The target is a bacterial DUF3806 domain-containing protein.

Target sequence: MPVVFRTPFFQPIDGEDRETNPGVYGKALARWLVEALAARGVTVHGVIPEDFGWVVMVSREPCLLWYGCGNVEGSTDTWTIFPVAEPSVLQRLFHRVDVATEAGRLEAHLRALVPGIPQVADIAWS

Starting minibinder: SESFAERVIRLVERYMGKTQKKRAEELIEFVRENGDDKEAVQRLFAKFARKFRRAFAFLVHQVNRIARQAQ

Predicted structure:
């Protein structure tokens, strides 16, 4: 379930949109999320550029668990985070998928963390 | 005031960068031809997101957001 919110707290980092696409940001938000998750006992195993912004990789096994971070329609004021939980290829074969529980955990962390973003406003959950 | 179709085309242009140029052109053409049918466009992006979650999860979320706003 994605969340959209406004804050002036996150700013484009010079040159980051050469790793994504022109005007596509999210590195400062992703870095904040890494620290916020760590404070909740969740270890991040990578921060990776993508076409939409930045991936905060939580786990690759037994489930692929990550958050996507990006700005909305070129804005530097409006941001989104969306969680993704998928079974690994191996887990699919064994039909031992706890994806729904892990998806719920990813969402619960966002619901706890997003209201604490400095100067946050207009939080909208989809 | 941009239409739903114009906003979705701009979204594709911004986020489907240099490595997906041919697919981006195909999606833009579909949206130009079918942009009056927001649900058809949403269904297409949802289909891509089911097959290519990492590449299209963001895009489907943004298309759905734009559809809600454009009325």
């Amino acid at each position: 379930m994605p969340v959209v919110f406004r804050t002036p707290f996150f700013q484009p980092i010079d040159g980051e949109d050469r790793e994504t696409n022109p005007g596509v940001y999210g590195k400062a938000l992703a870095r904040w999320l890494v620290e916020a998750l760590a404070a909740r006992g969740v270890t991040v195993h990578g921060v990776i550029p993508e076409d939409f912004g930045w991936v905060v990789m939580v786990s690759r096994e037994p489930c692929l668990l990550w958050y996507g971070c990006g700005n909305v329609e070129g804005s530097t004021d409006t941001w989104t985070i969306f969680p993704v939980a998928e079974p690994s290829v191996l887990q699919r074969l064994f039909h031992r998928v706890d994806v729904a529980t892990e998806a719920g955990r990813l969402e619960a962390h966002l619901r706890a963390l997003v209201p604490g973003i400095p100067q946050v406003a207009d939080i909208a959950w989809s | 005031s941009e239409s739903f179709a114009e906003r979705v085309i701009r979204l594709v242009e911004r986020y489907m960068g240099k490595t997906q140029k041919k697919r981006a052109e195909e999606l833009i053409e579909f949206v130009r031809e079918n942009g009056d049918d927001k649900e058809a466009v949403q269904r297409l992006f949802a289909k891509f997101a089911r097959k290519f979650r990492r590449a299209f999860a963001f895009l489907v979320h943004q298309v759905n957001r734009i559809a809600r706003q454009a009325q």

Every structure and every verdict on binding here comes from computed prediction, not measurement.

## Positions 62 and 66

We begin in the binder's helix 4, with leucines in place of Gln62 and Ile66. This candidate is far less likely to bind, by the model. Originally, Gln62 grazes the target's Val72 and Thr80, and Ile66 rests against its Glu73. Afterward there is no reliable pose to explain the loss, and the starting sequence remains our working design.

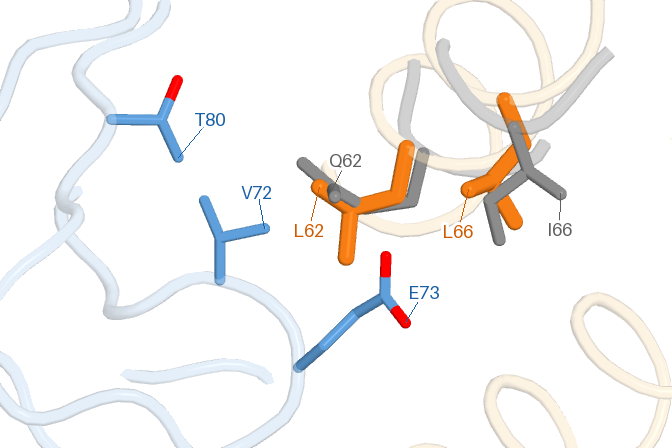
Leucines (orange) in place of binder Gln62 and Ile66 (gray), with target Val72, Glu73 and Thr80 (blue). Only one of the repeated predictions is pictured each time, with dashes for its possible hydrogen bonds; the text counts only contacts that most of the models share.

## Position 55

With threonine in place of Ala55, also in helix 4, the binder is predicted to bind more weakly. Alanine has no steady partner, whereas threonine touches the target's Asp51 and hydrogen-bonds to it. Meanwhile, binder Arg53 loses target Val84, so the new bond may not repay the lost packing.

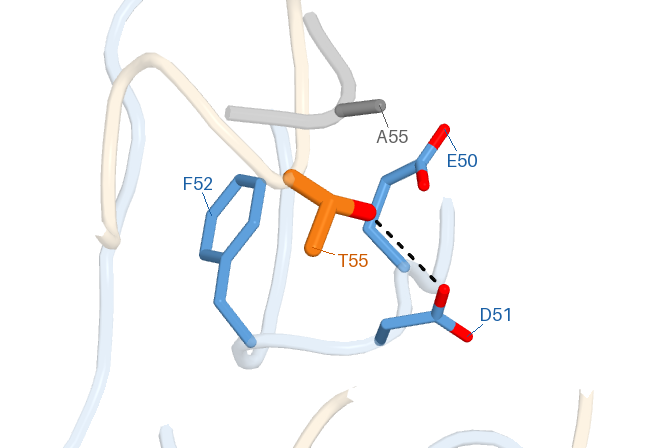
Threonine in place of binder Ala55, with target Glu50, Asp51 and Phe52.

## Position 54

Proline in place of Arg54, in a binder loop, is expected to reduce affinity sharply. Arginine lies against the target's Trp66 and forms a salt bridge with its Glu50; proline keeps only Trp66. Despite gains elsewhere, binder Arg53 and Ala57 also lose their packing, suggesting that the rigid ring disturbs its neighbours too.

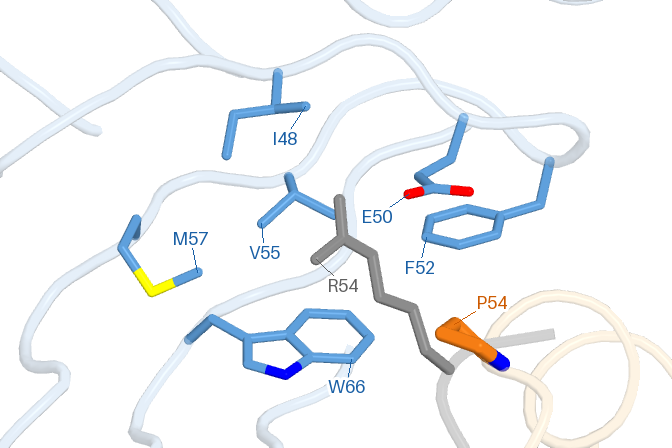
Proline in place of binder Arg54, with target Glu50, Phe52 and Trp66.

## Positions 15 and 55

Now take asparagine in place of Tyr15, in helix 1, with threonine in place of Ala55. The candidate is predicted to bind more tightly and becomes the working design. Asparagine keeps tyrosine's contact with target Phe52, but gives up target Val24 and a hydrogen bond to the backbone of target Asn71. Thr55 has no steady partner here, and binder Arg14 gains target Gly74. Since threonine alone hurts, asparagine probably supplies the benefit, though the contacts hardly show how.

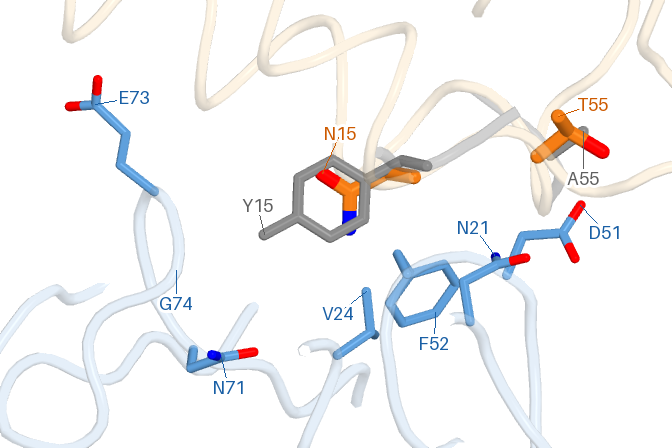
Asparagine and threonine in place of binder Tyr15 and Ala55, with target Val24, Asp51, Phe52 and Asn71.

## Positions 7, 17 and 58

Next come asparagine in place of Arg7, phenylalanine in place of Gly17 and valine in place of Phe58. By the model, binding is much less likely, and no dependable pose emerges. In the working design, Arg7 in helix 1 forms a salt bridge with target Glu73, the loop's Gly17 brushes target Asn21, and Phe58 in helix 4 nestles against target Phe52, Thr80 and Phe82. Any of the replacements could be responsible.

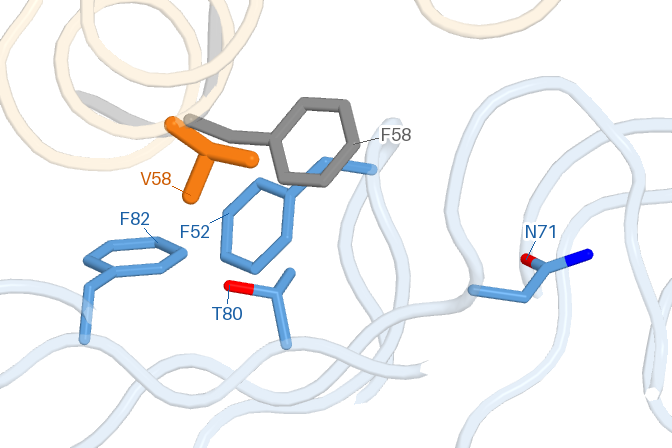
Valine in place of binder Phe58, overlaid on the earlier pose, with target Phe52, Thr80 and Phe82.

## Positions 7 and 53

Tyrosine in place of Arg7, with histidine in place of Arg53, gives far weaker predicted binding. The model cannot place this binder with confidence. Arg7 pairs with target Glu73, and the loop's Arg53 lies along target Val84 and Glu86, so removing positive charges beside these acids is a plausible cause.

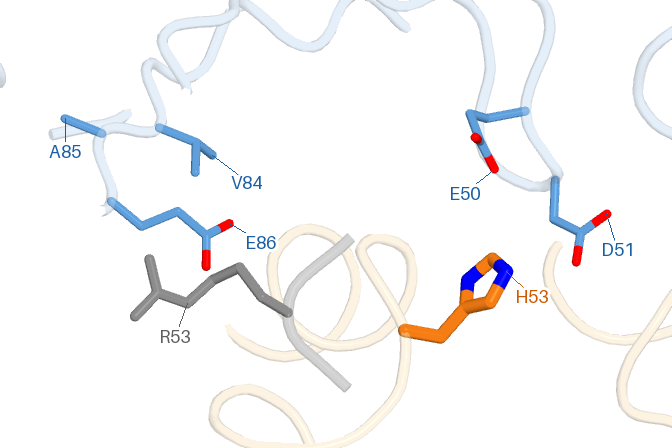
Histidine in place of binder Arg53, overlaid on the earlier pose, with target Val84 and Glu86.

## Position 66

Histidine in place of Ile66 is expected to reduce affinity. Both side chains sit against target Glu73, and binder Lys18 even gains a backbone hydrogen bond with target Asn21. The contacts leave this loss unexplained.

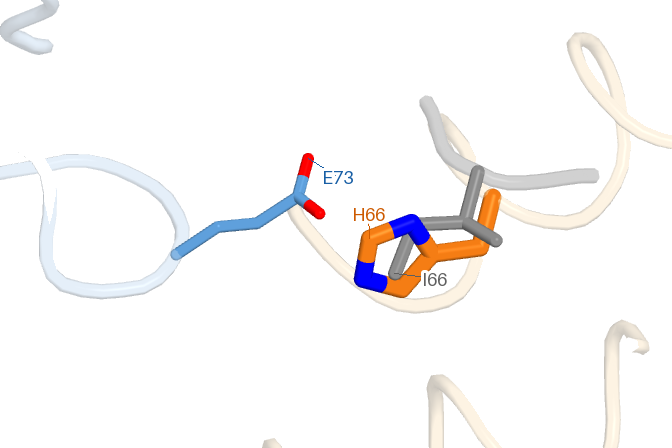
Histidine in place of binder Ile66, with target Glu73.

## Positions 7, 15 and 54

This candidate has tyrosines in place of Arg7 and Asn15, and isoleucine in place of Arg54. It is much less likely to bind, by the model, and has no trustworthy pose. Besides restoring a bulky ring where Asn15 meets target Phe52, it removes the arginines that bridge to target Glu73 and Glu50, which may be costly.

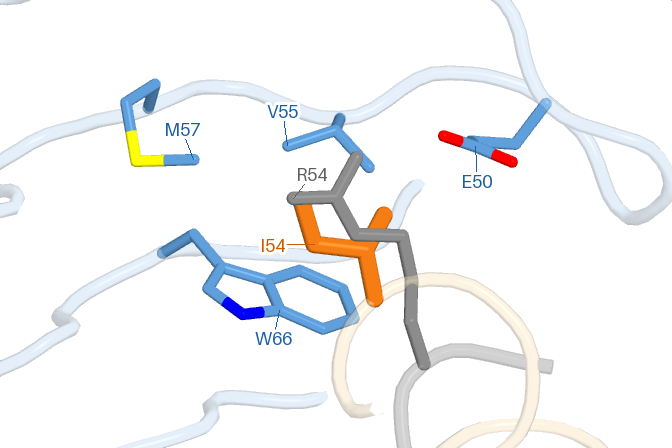
Isoleucine in place of binder Arg54, with target Glu50, Val55, Met57 and Trp66.

## Positions 54 and 58

With tyrosine in place of Arg54 and tryptophan in place of Phe58, predicted binding is far weaker. Tyrosine meets target Leu64 and Trp66 but forfeits the salt bridge to target Glu50. Tryptophan keeps phenylalanine's partners and adds target Gly70. Elsewhere, binder Gln20 loses its hydrogen bond to target Asp51, and binder Ala57 leaves target Phe82. The new aromatic contacts apparently cannot compensate.

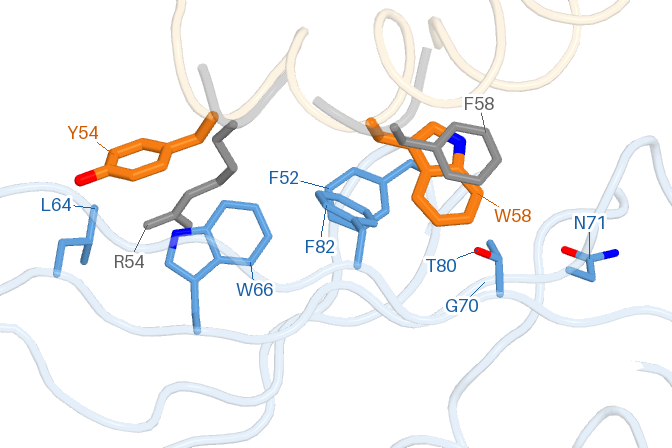
Tyrosine and tryptophan in place of binder Arg54 and Phe58, with target Phe52, Leu64, Trp66 and Phe82.

## Positions 15 and 58

Arginine in place of Asn15 and aspartate in place of Phe58 make binding far less likely, by the model. Both outgoing residues touch target Phe52, and the new pose is uncertain. Burying a carboxylate among aromatic rings would probably be expensive, but the arginine may contribute too.

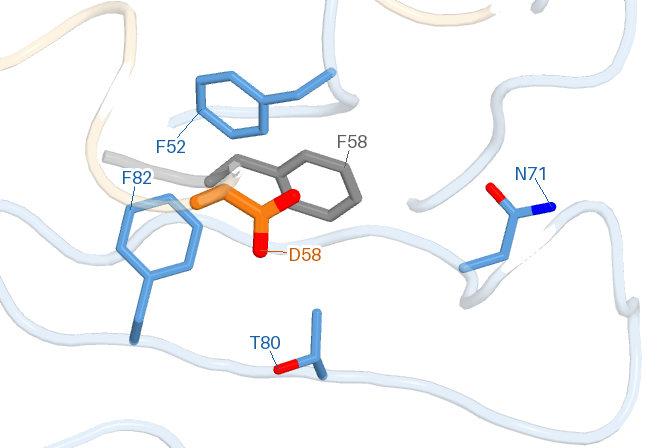
Aspartate in place of binder Phe58, overlaid on the earlier pose, with target Phe52, Thr80 and Phe82.

## Positions 17, 53 and 65

Here we have histidine in place of Gly17, tryptophan in place of Arg53 and phenylalanine in place of helix 4's Arg65. Together they are expected to reduce affinity greatly. Histidine only skims target Asn21 and Asp51. Tryptophan loses target Val84 and scarcely reaches target Glu86. Phenylalanine keeps target Val4 and adds its Val72, but drops a salt bridge to its Glu73. Again, trading arginines for rings beside acids may be the problem.

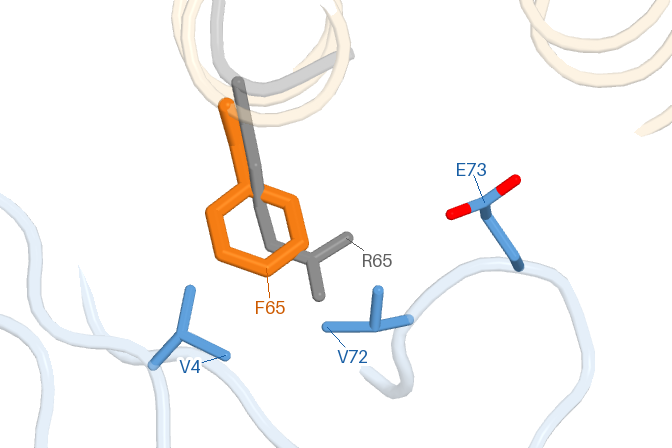
Phenylalanine in place of binder Arg65, with target Val4, Val72 and Glu73.

## Position 66 again

With just leucine in place of Ile66, the candidate is predicted to bind more tightly, and we carry it forward. Leucine touches target Glu73 more lightly than isoleucine does, so added contact is no explanation; its greater preference for helices might be. This casts suspicion on leucine at 62 in our first candidate, although the background has since changed.

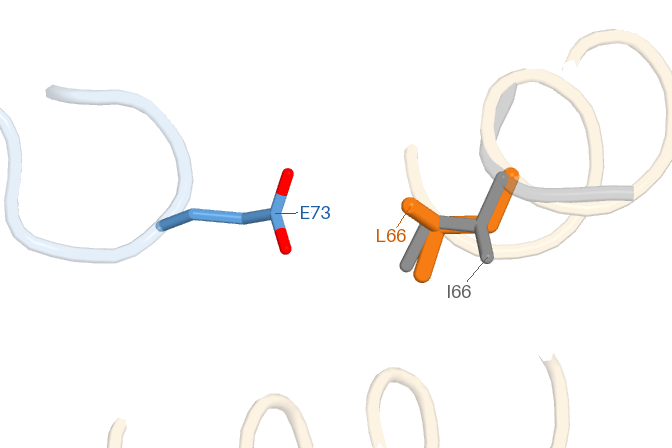
Leucine in place of binder Ile66, with target Glu73.

## Position 14

Lysine in place of Arg14, in helix 1, weakens predicted binding. Arginine spans the target's Val24, Glu73 and Gly74. Lysine leaves Glu73, picking up target Gly23 and a hydrogen bond to the backbone of target Pro22, while binder Arg10 forms a salt bridge with Glu73. The charge is unchanged, so shape may be what matters.

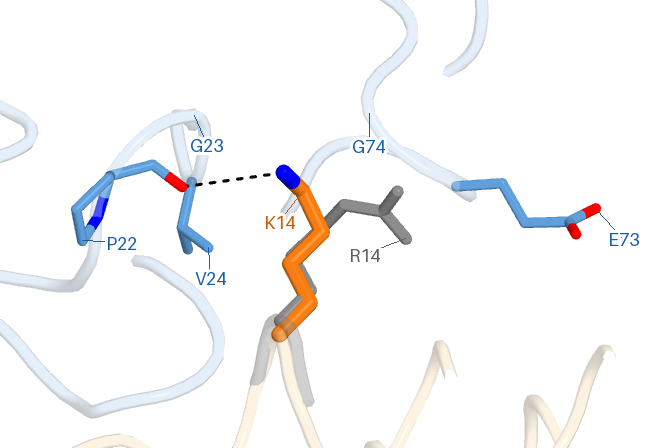
Lysine in place of binder Arg14, with target Pro22, Gly23, Val24, Glu73 and Gly74.

## Positions 7 and 14

Put glutamate in place of Arg7 and leucine in place of Arg14, and expected affinity falls steeply. Leucine still reaches target Val24 and Glu73, though binder Asn15 loses target Phe52. Glutamate turns the salt bridge with Glu73 into a meeting of negative charges, probably part of the penalty.

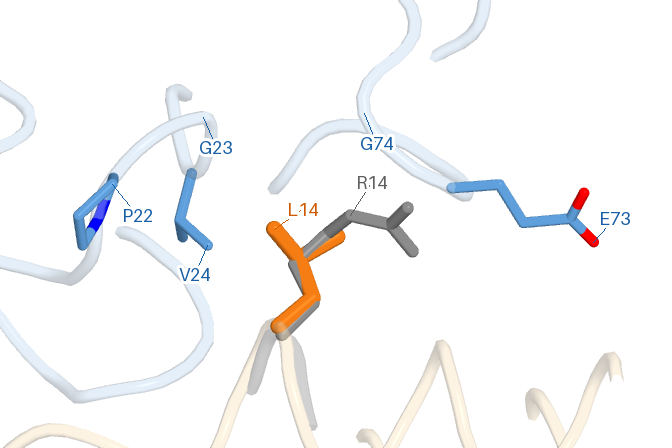
Leucine in place of binder Arg14, with target Gly23, Val24 and Glu73.

## Positions 16, 19 and 57

Consider threonine in place of Met16 and lysine in place of Thr19, both in a loop, plus isoleucine in place of Ala57 in helix 4. The combination is expected to enhance affinity, and all three join the working design. The loop positions make little or no contact, before or after. Alanine reaches only target Phe82, while isoleucine also covers target Trp66 and Val84. Fuller packing on these hydrophobic strand residues is the likeliest reason, though no candidate isolates it.

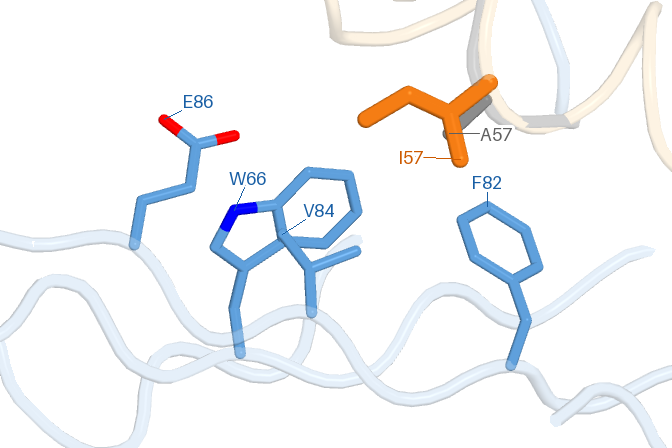
Isoleucine in place of binder Ala57, with target Trp66, Phe82 and Val84.

## Positions 14 and 54

Glutamate in place of Arg14, with lysine in place of Arg54, leaves predicted binding about the same, and the working design stands. Glutamate merely grazes arginine's former partners. Lysine loses target Trp66 but preserves the salt bridge to target Glu50, which may be the essential job at 54. The contacts do not explain why reversing the charge at 14 is tolerated.

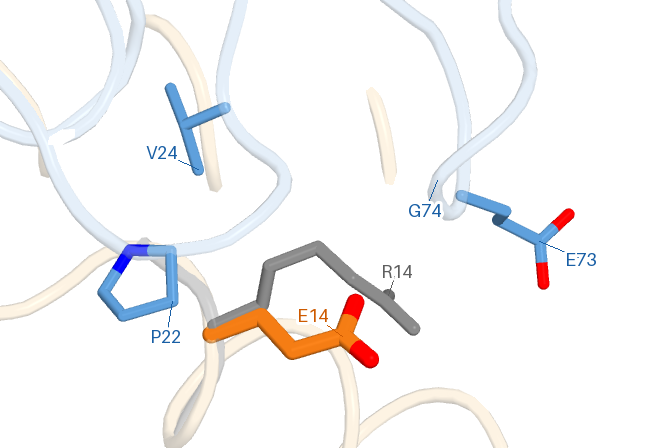
Glutamate in place of binder Arg14, with target Val24, Glu73 and Gly74.

## What the target wants

The best design carries Asn15, Thr16, Lys19, Thr55, Ile57 and Leu66, and is predicted to bind far more tightly than the starting minibinder.

Its sequence: SESFAERVIRLVERNTGKKQKKRAEELIEFVRENGDDKEAVQRLFAKFARKFRRTFIFLVHQVNRLARQAQ

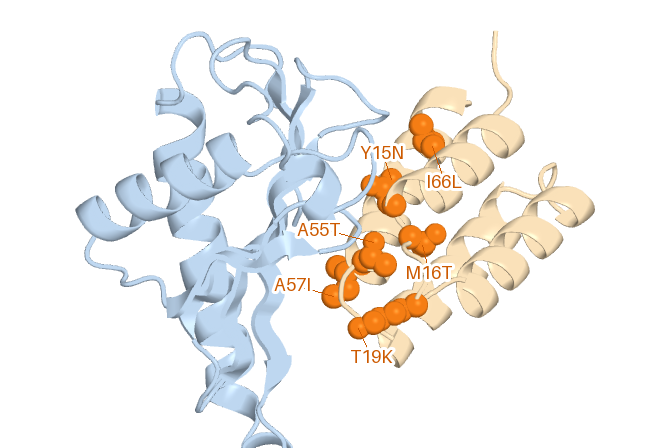
The final complex, with the target pale blue, the binder pale orange and the changed side chains as orange spheres.

The predictions favor a hydrophobic centre on helix 4: Phe58 against the target's Phe52, Thr80 and Phe82, and Ile57 against its Trp66, Phe82 and Val84. Around that centre they favor positive charges, with binder Arg7 and Arg65 facing target Glu73, Arg53 facing target Glu86, and arginine or perhaps lysine at 54 facing target Glu50. Much of this is inferred from combined replacements.

They also prefer asparagine to tyrosine at binder position 15, at least alongside Thr55, leucine to isoleucine or histidine at 66, and arginine to lysine at 14, although positive charge there seems dispensable. They argue against replacing Phe58, putting an acid at 7, or giving up salt bridges for extra bulk.